# A minibinder against a Legionella HPt domain

A phenylalanine stood at one side of the binding site on this HPt domain-containing protein from Legionella, on a surface that mixed hydrophobic side chains with acidic ones and a pair of glycines. An 87-residue minibinder faced it with helices 3 and 4. All structures and binding effects here came from prediction, so they are presumably reasonable guesses, but none was measured.

Target sequence: MTNSSTPNPSKNAQIFVPEEDLPANEEDLFKLSSFLILDTSEAIKFTLTEDMLAETLTLMLDSLSDEVTKMKQFHAQGDWEKTQAMAHKIKGGCVYVGTIRMKMACQYFERYWKAGHTDLLEKLYQQVLDTIEESIILIEKWRNNKQNS

Starting binder: MSSWEEVTKLFEKLFEKLEKAGYKEEAEKASKAYEEAKENREFGDVFNLLVVLQYLKKELEKKGFDELAKEIIEFLKEFLKAIKKSR

A model of the two together, with the target as the first chain:
């Protein structure tokens, strides 16, 4: 009853109540335009300065290059589990750096797979890639403007 | 241009102050996260440390430990410099 010493082995297959973090309508999985690509005002509350945010985003972009490469490799191997695990890893970094749209793209892909759905996995995967690319472009634009100030 | 030795000394000072303030469990969680981020240097481990310390910073601010919360931020600045340099 008291197993607080093990923070959950997490590798066990579990079937849970089907409460989902997915939109009720499947078409809403692809309506990401309402989410900011980069919310610097919230991210700065975490990092306290624009310089620290710029450093954190630089670190994320460097890591993201390797993570996207691995995600594409797993996808090419047909391994959806490892593909979505990379999206889950990418999502984990988005909350405090303000990359909200990329977070939501990764979340929708991951949750769709975890719910056992398959029909839209390829489309959701491509949305993750597209949103990452869009986010990188905007982040680089933001950093360049700060370096010029 | 922080070295890992300097960053670890900053963390050790922060750890002791957190213990004195009654946050021993949180300090130990932060210590484990710091060691994993330092050893692995992957963004996920680095980010986990950021999350742990930022959550603790907000709790400290709620309790009026503003100076200790500022020390968390100063540690994170040096930590991120060291991570950037090691890539």
């Amino acid at each position: 009853m008291t197993n607080s010493s093990t923070p959950n082995p997490s590798k066990n297959a579990q079937i849970f109540v089907p409460e989902e973090d997915l939109p009720a309508n499947e078409e809403d999985l692809f309506k990401l335009s309402s989410f900011l690509i980069l919310d610097t005002s919230e991210a700065i509350k975490f990092t306290l300065t624009e310089d620290m945010l710029a450093e954190t985003l630089t670190l994320m972009l460097d890591s993201l290059s390797d993570e996207v490469t691995k995600m594409k490799q797993f996808h090419a191997q047909g391994d959806w589990e490892k593909t979505q695990a990379m999206a889950h890893k990418i999502k984990g970094g988005c909350v405090y750096v303000g990359t909200i749209r990329m977070k939501m793209a990764c979340q929708y892909f991951e949750r769709y797979w975890k719910a056992g759905h398959t029909d839209l996995l390829e489309k959701l995967y491509q949305q993750v890639l597209d949103t990452i690319e869009e986010s990188i472009i905007l982040i680089e634009k933001w950093r360049n403007n700060k370096q010029n100030s | 241009m922080s070295s890992w030795e300097e960053v670890t000394k900053l963390f050790e000072k922060l750890f002791e102050k957190l213990e004195k303030a009654g946050y021993k469990e949180e300090a130990e969680k932060a210590s484990k996260a710091y060691e994993e981020a330092k050893e692995n240097r992957e963004f996920g481990d680095v980010f986990n440390l950021l999350v742990v310390l930022q959550y603790l910073k907000k709790e400290l601010e709620k309790k009026g430990f503003d100076e200790l919360a500022k020390e968390i931020i100063e540690f994170l600045k040096e930590f991120l410099k060291a991570i950037k340099k090691s890539r």

Each step changed the best binder so far, called the working design. All changes were in the binder.

## Helix 3 and the target's glycines

In step 1, upon F47→W + I73→V + L76→T, the complex was predicted to form less readily. Binder F47 had rested on target G92, G93 and Y96, while in helix 4, I73 had met target L48 and L76 had grazed target M52. The variant had no reliable placement, so crowding by tryptophan could not be told apart from lost packing in helix 4. The starting design stayed.

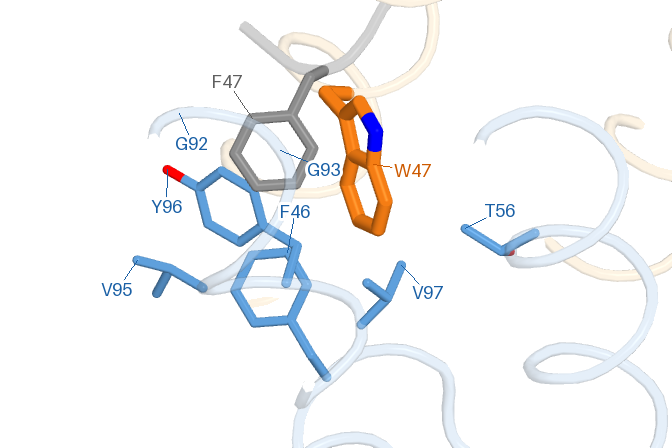
F47→W near target F46, G92, G93 and Y96, with the old side chain gray, the new one orange and target residues blue. Each close-up shows one of several predicted models, with close polar atoms joined by dashes; some don't hold up in repeat predictions, and the text doesn't count them.

When F47→L was modeled in step 2, the complex was stabilized. The leucine left the target's glycines, kept target Y96 and reached target F46, which binder V51 now touched too. A smaller aliphatic side chain may have let helix 3 settle better against these rings. This became the working design.

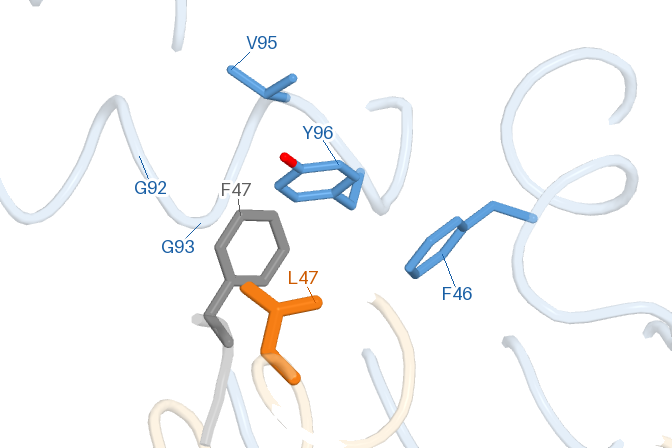
F47→L beside target F46, G92, G93 and Y96.

Step 3, F43→M, left predicted affinity greatly diminished. From helix 3, binder F43 had covered target T56, L59, M60, S63, G93 and V97; methionine retained only L59 and M60. Binder L47 also traded target F46 for G93. Glycine leaves room on a helix surface, and a broad, flat ring probably filled it better than a flexible chain. F43 was kept.

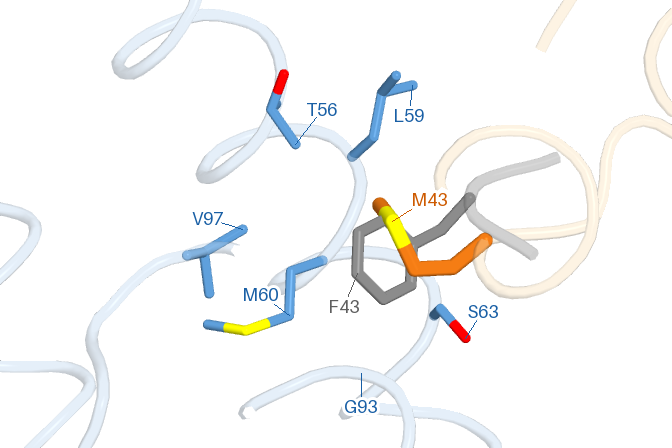
F43→M among target T56, L59, M60, S63, G93 and V97.

## The acidic edge and the patch beside it

Under K84→R in step 4, predicted affinity held about steady. In helix 4, arginine lay against target E55 and formed a salt bridge with it, just as lysine had. Either positive side chain seemed to serve, and the working design retained lysine.

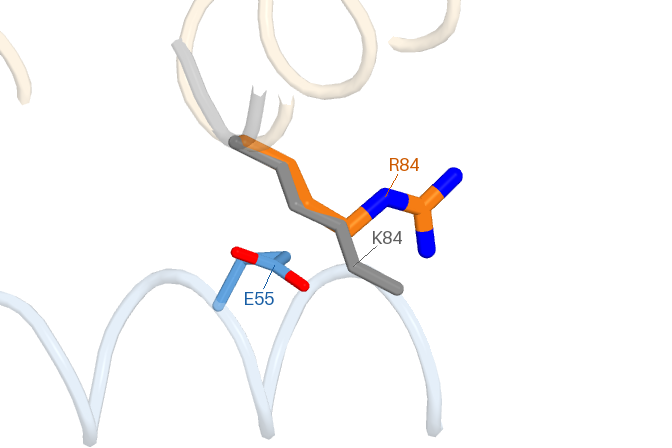
K84→R next to target E55.

With V51→L + L76→F + K84→Y in step 5, the binder was predicted to hold the target far less firmly. Binder V51 had touched target F46 and Y96, and L76 had only brushed target M52. Tyrosine could not reproduce the charge pairing of binder K84 with target E55, but without a trustworthy model of the complex, the cause stayed open. The changes were dropped.

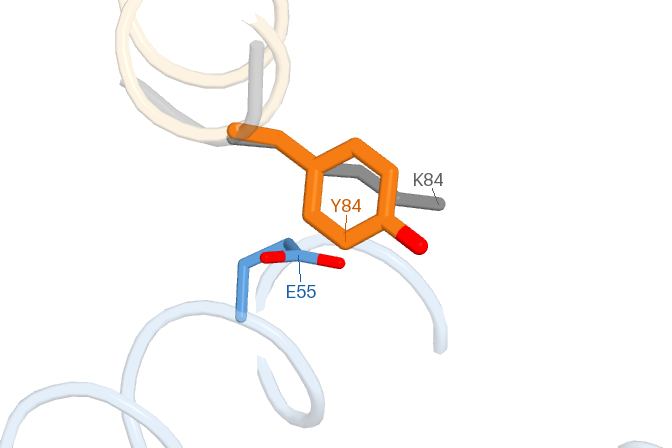
K84→Y near target E55, with the variant laid onto the earlier design's pose.

In step 6, upon R41→K + F43→I + K77→V, the complex was predicted to form far less readily. Binder R41, in a loop, had been marginal at target L59, as had K77 at target T49 and M52. Losing the broad coverage of binder F43 was therefore the likeliest cause, though no dependable pose emerged to support this. Nothing was carried forward.

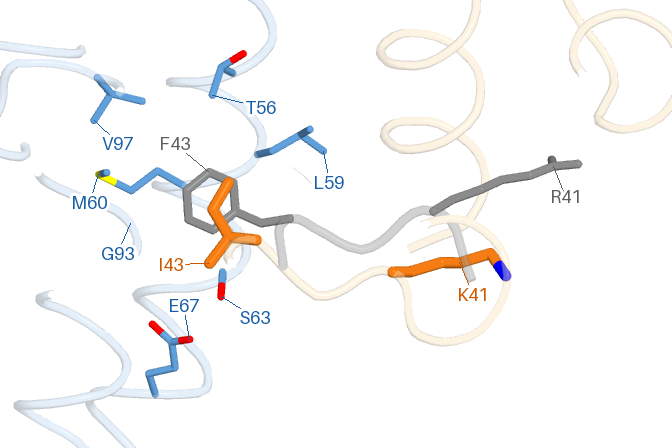
F43→I and R41→K, with target T56, L59, M60, S63 and G93.

When F43→E + L47→M + K84→R was modeled in step 7, the complex was strongly destabilized and its arrangement uncertain. The arginine had been harmless alone, which pointed toward helix 3. Glutamate would bring a charge to the largely nonpolar patch around target L59 and M60, while methionine replaced the leucine that had met target F46 and Y96. The set was discarded.

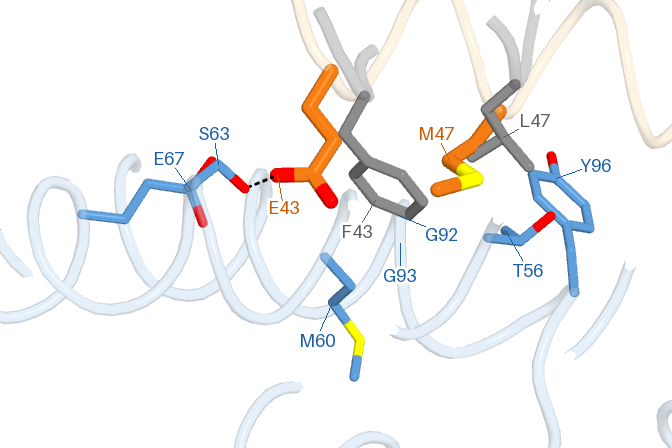
F43→E and L47→M, with target T56, M60, S63, G93 and Y96.

Step 8, K84→A + R87→E, left predicted affinity diminished. Alanine still touched target E55 but could not form the salt bridge. The binder's terminal R87 had lain on target T58 and L59, whereas glutamate sat close to the like charge of target D62. Both changes plausibly suited this acidic edge poorly, and neither was kept.

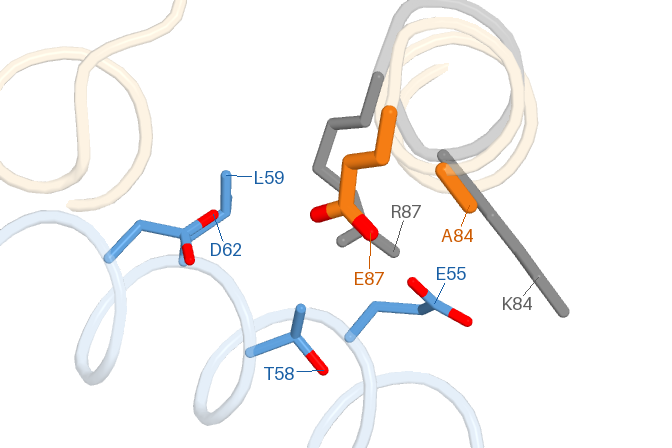
R87→E and K84→A along target E55, T58, L59 and D62.

## Across both binding helices

Under V51→Y + K57→Y + K84→R in step 9, predicted affinity rose sharply. Binder Y51 met target F46 and Y96 as valine had, now with a ring of its own. Y57 reached target L48, where lysine had made no lasting contact. R84 kept the salt bridge to target E55 and extended over T58 and L59.

Elsewhere, binder K58 gained a hydrogen bond to the backbone of target K45, L47 reached target G93, and I73 reached target M52. Binder Q54 lost its hydrogen bond to the backbone of target F46, and V46 eased off target L59. Since arginine alone had been neutral, the tyrosines probably contributed, but neither was tested separately. All three changes entered the working design.

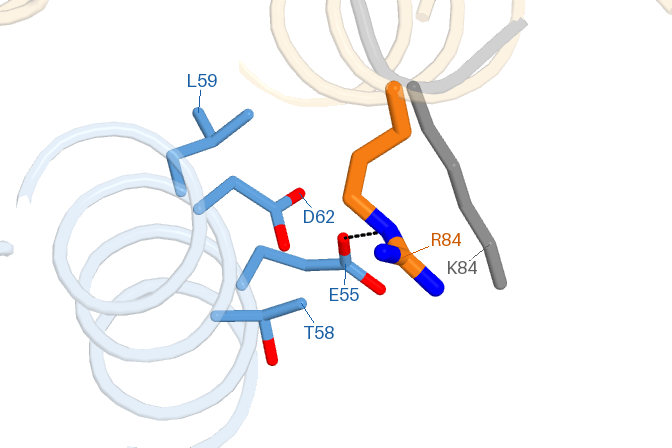
K84→R with target E55, T58, L59 and D62, the old binder laid onto the new pose.

With F43→Y + Y51→I in step 10, the binder was expected to hold the target less firmly. Binder Y43 added a hydrogen bond to the backbone of target G93 but lost target T56. I51 still touched target F46 and Y96. Either the cost of burying a hydroxyl or the loss of the ring at 51 could have outweighed the new bond. The pair was set aside.

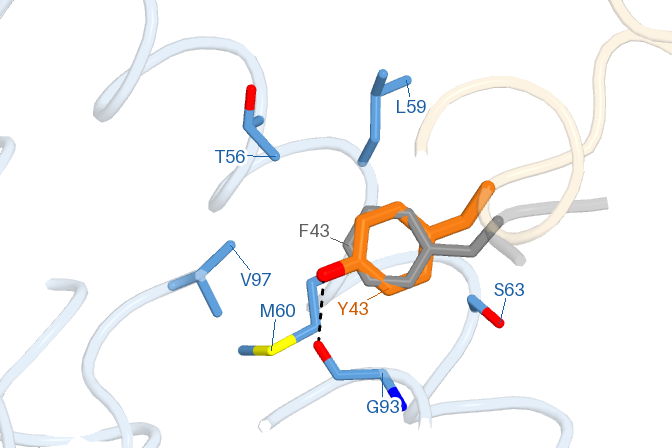
F43→Y among target T56, L59, M60, S63, G93 and V97.

In step 11, upon E42→G + F43→V + I83→Q, the complex was predicted to form much less readily, with no credible docking. Binder loop residue E42 had only skimmed target K89, but F43 and helix 4's I83 had both covered target L59. A small valine and a polar glutamine would presumably shield that leucine poorly. The working design stood.

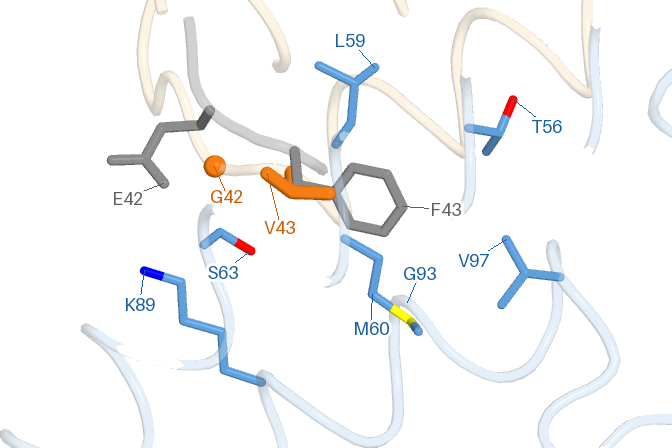
F43→V and E42→G, with target L59, M60, K89 and G93.

When L80→I + R84→A was modeled in step 12, the complex was destabilized. In helix 4, isoleucine preserved the contacts with target M52 and E55. Alanine hardly reached E55, giving up the salt bridge and the packing on target T58 and L59. Binder K58 also lost its hydrogen bond. Removing the arginine seemed the likelier cause, though it was not isolated, and both changes were dropped.

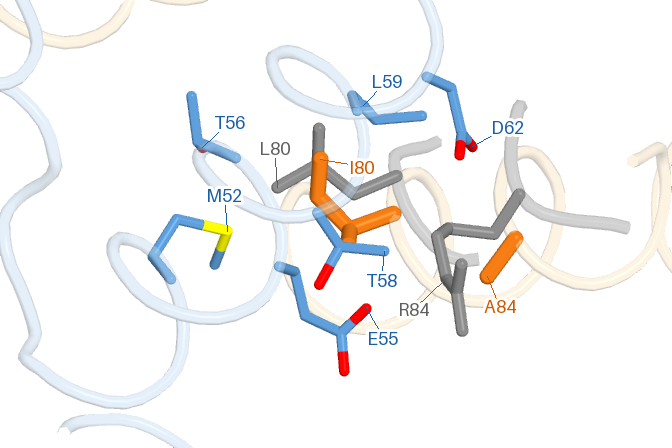
L80→I and R84→A along target M52, E55, T58 and L59.

Step 13, E42→K + Y51→N + Q54→N, left predicted affinity sharply reduced. Binder K42 found no stable partner, and N51 kept target F46 but lost Y96. In helix 3, N54 hydrogen-bonded to the backbone of target K45 and F46 but lost L48. Binder K58 lost its own backbone bond, and I73 and L76 left target M52. The new polar contacts apparently could not repay the lost hydrophobic packing, and the set was not adopted.

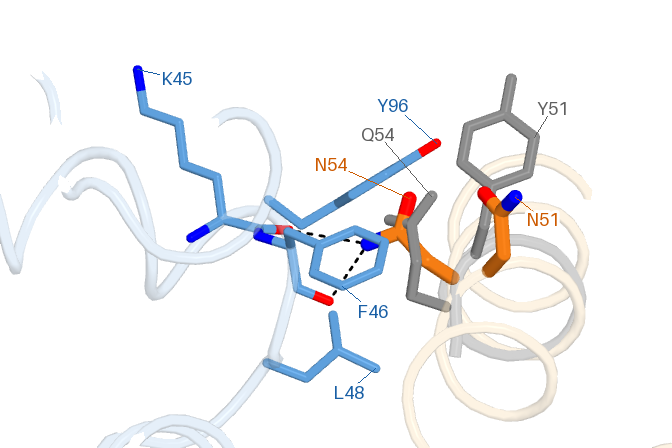
Q54→N and Y51→N beside target K45, F46, L48 and Y96.

Under V46→L + I83→L + R84→Y in step 14, predicted affinity fell steeply. All three binder positions had bordered target L59, V46 only lightly. Reshaping that packing while removing the salt bridge to target E55 may have been too disruptive, but the modeled placement was too doubtful to tell. None was retained.

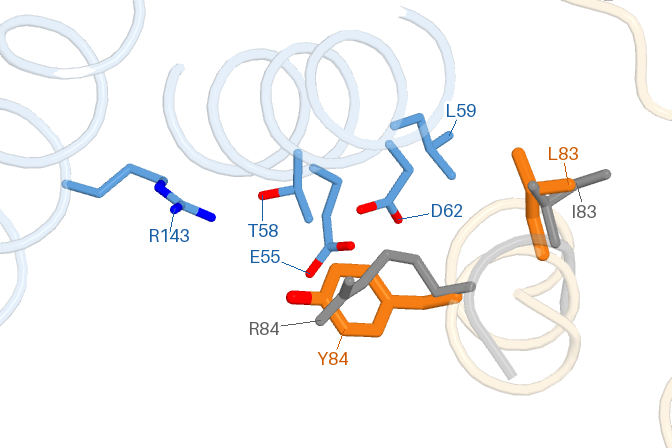
R84→Y and I83→L near target E55, T58, L59 and D62, with the variant laid onto the earlier design's pose.

With F43→Y + L80→H + R87→L in step 15, the binder was predicted to hold the target less firmly. Binder Y43 kept the phenylalanine's contacts, added target V97 and again hydrogen-bonded to the backbone of G93. H80 left target M52 for D51, bonding to its backbone. L87 forfeited the salt bridge that arginine had made with target D62 in the working design. The losses at binder 80 and 87 may have outweighed the added bonds, and the changes were discarded.

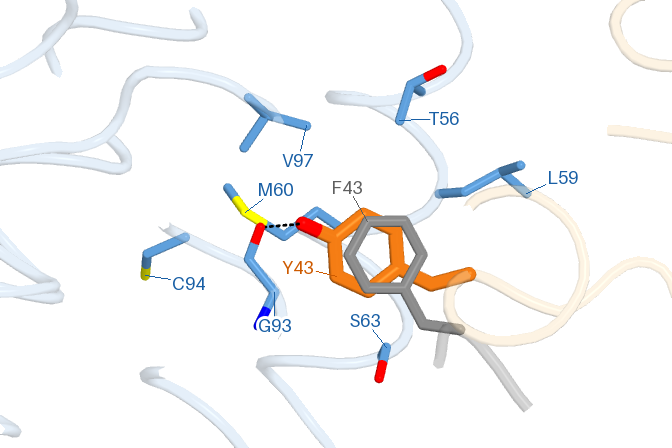
F43→Y among target T56, L59, M60, S63, G93 and V97.

## Helix 3 and the target's F46 region

In step 16, upon F43→E + L47→M, the complex was predicted to form far less readily. As in step 7, no convincing pose remained. Binder L47 had been lying on target F46 and G93, but a charge in place of the F43 ring again seemed the greater liability. Both residues stayed as they were.

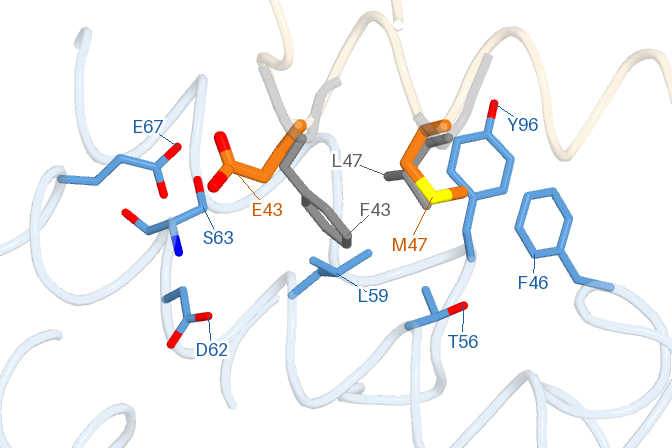
F43→E and L47→M near target F46, T56, L59 and S63, with the variant laid onto the earlier design's pose.

When L47→F + Y51→H + K77→P was modeled in step 17, the complex was severely destabilized and could not be placed reliably. The first change reversed step 2, and the second put a smaller, more polar ring where tyrosine had met target F46 and Y96. Binder K77 had scarcely touched target M52, but proline could have distorted helix 4. The set was dropped with the cause unresolved.

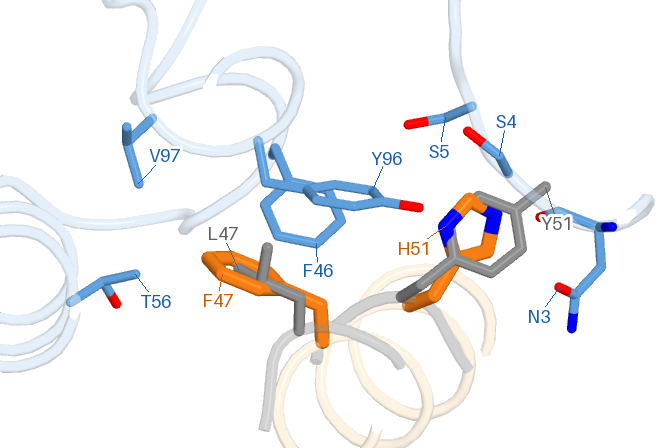
L47→F and Y51→H, with target F46, T56, Y96 and V97.

Step 18, L50→M + K58→Y, left predicted affinity improved. Binder M50 kept target F46 and also reached target T47. Y58 preserved the hydrogen bond to the backbone of target K45 and added packing on K45 and L48. Both helix 3 changes widened coverage without losing a partner, which may explain their joint benefit. Both were carried forward.

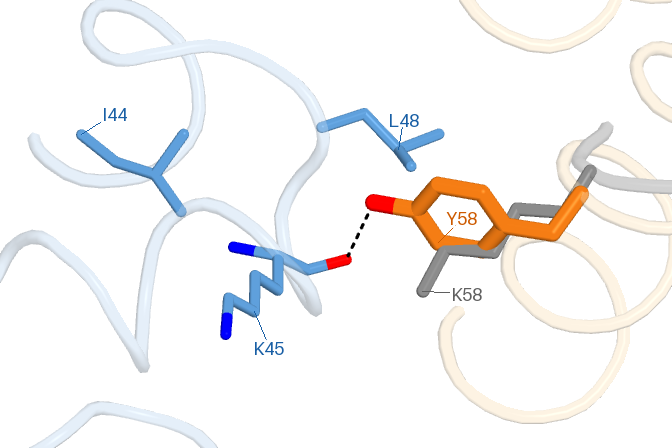
K58→Y beside target I44, K45 and L48.

## The interface as a whole

The design from step 18 was the overall best, with a confidently modeled interface and far better predicted binding than the start. It carried F47→L + L50→M + V51→Y + K57→Y + K58→Y + K84→R.

Final binder: MSSWEEVTKLFEKLFEKLEKAGYKEEAEKASKAYEEAKENREFGDVLNLMYVLQYLYYELEKKGFDELAKEIIEFLKEFLKAIRKSR

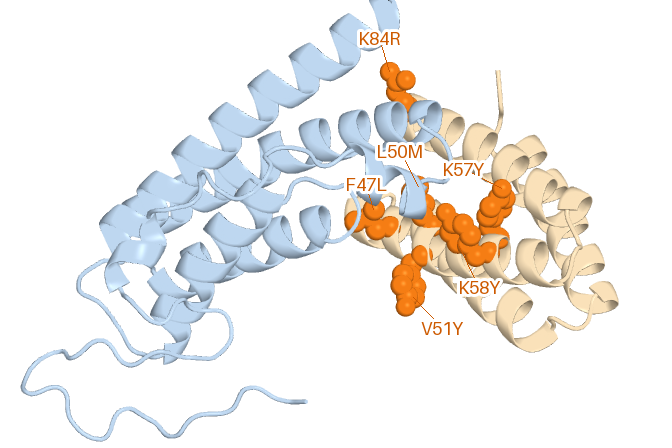
The whole final complex, with the target pale blue, the binder pale orange and side chains that differ from the start as orange spheres.

The predictions favored phenylalanine at binder 43, spread over target T56, L59, M60, S63 and G93, and leucine over phenylalanine at binder 47. These were the preferences shown by single changes. Around target K45 to L48 and Y96, they favored broad packing from binder M50, Y51, Q54, Y57 and Y58, although that evidence came from combinations.

In helix 4, the favored designs kept hydrophobic I73, L76 and L80 on target M52 and I83 on target L59, with a long, positive side chain at binder 84 for target E55. The predictions argued against replacing F43 and, less directly, against neutralizing binder 84, placing an acid near target D62, or trading hydrophobic coverage for backbone hydrogen bonds.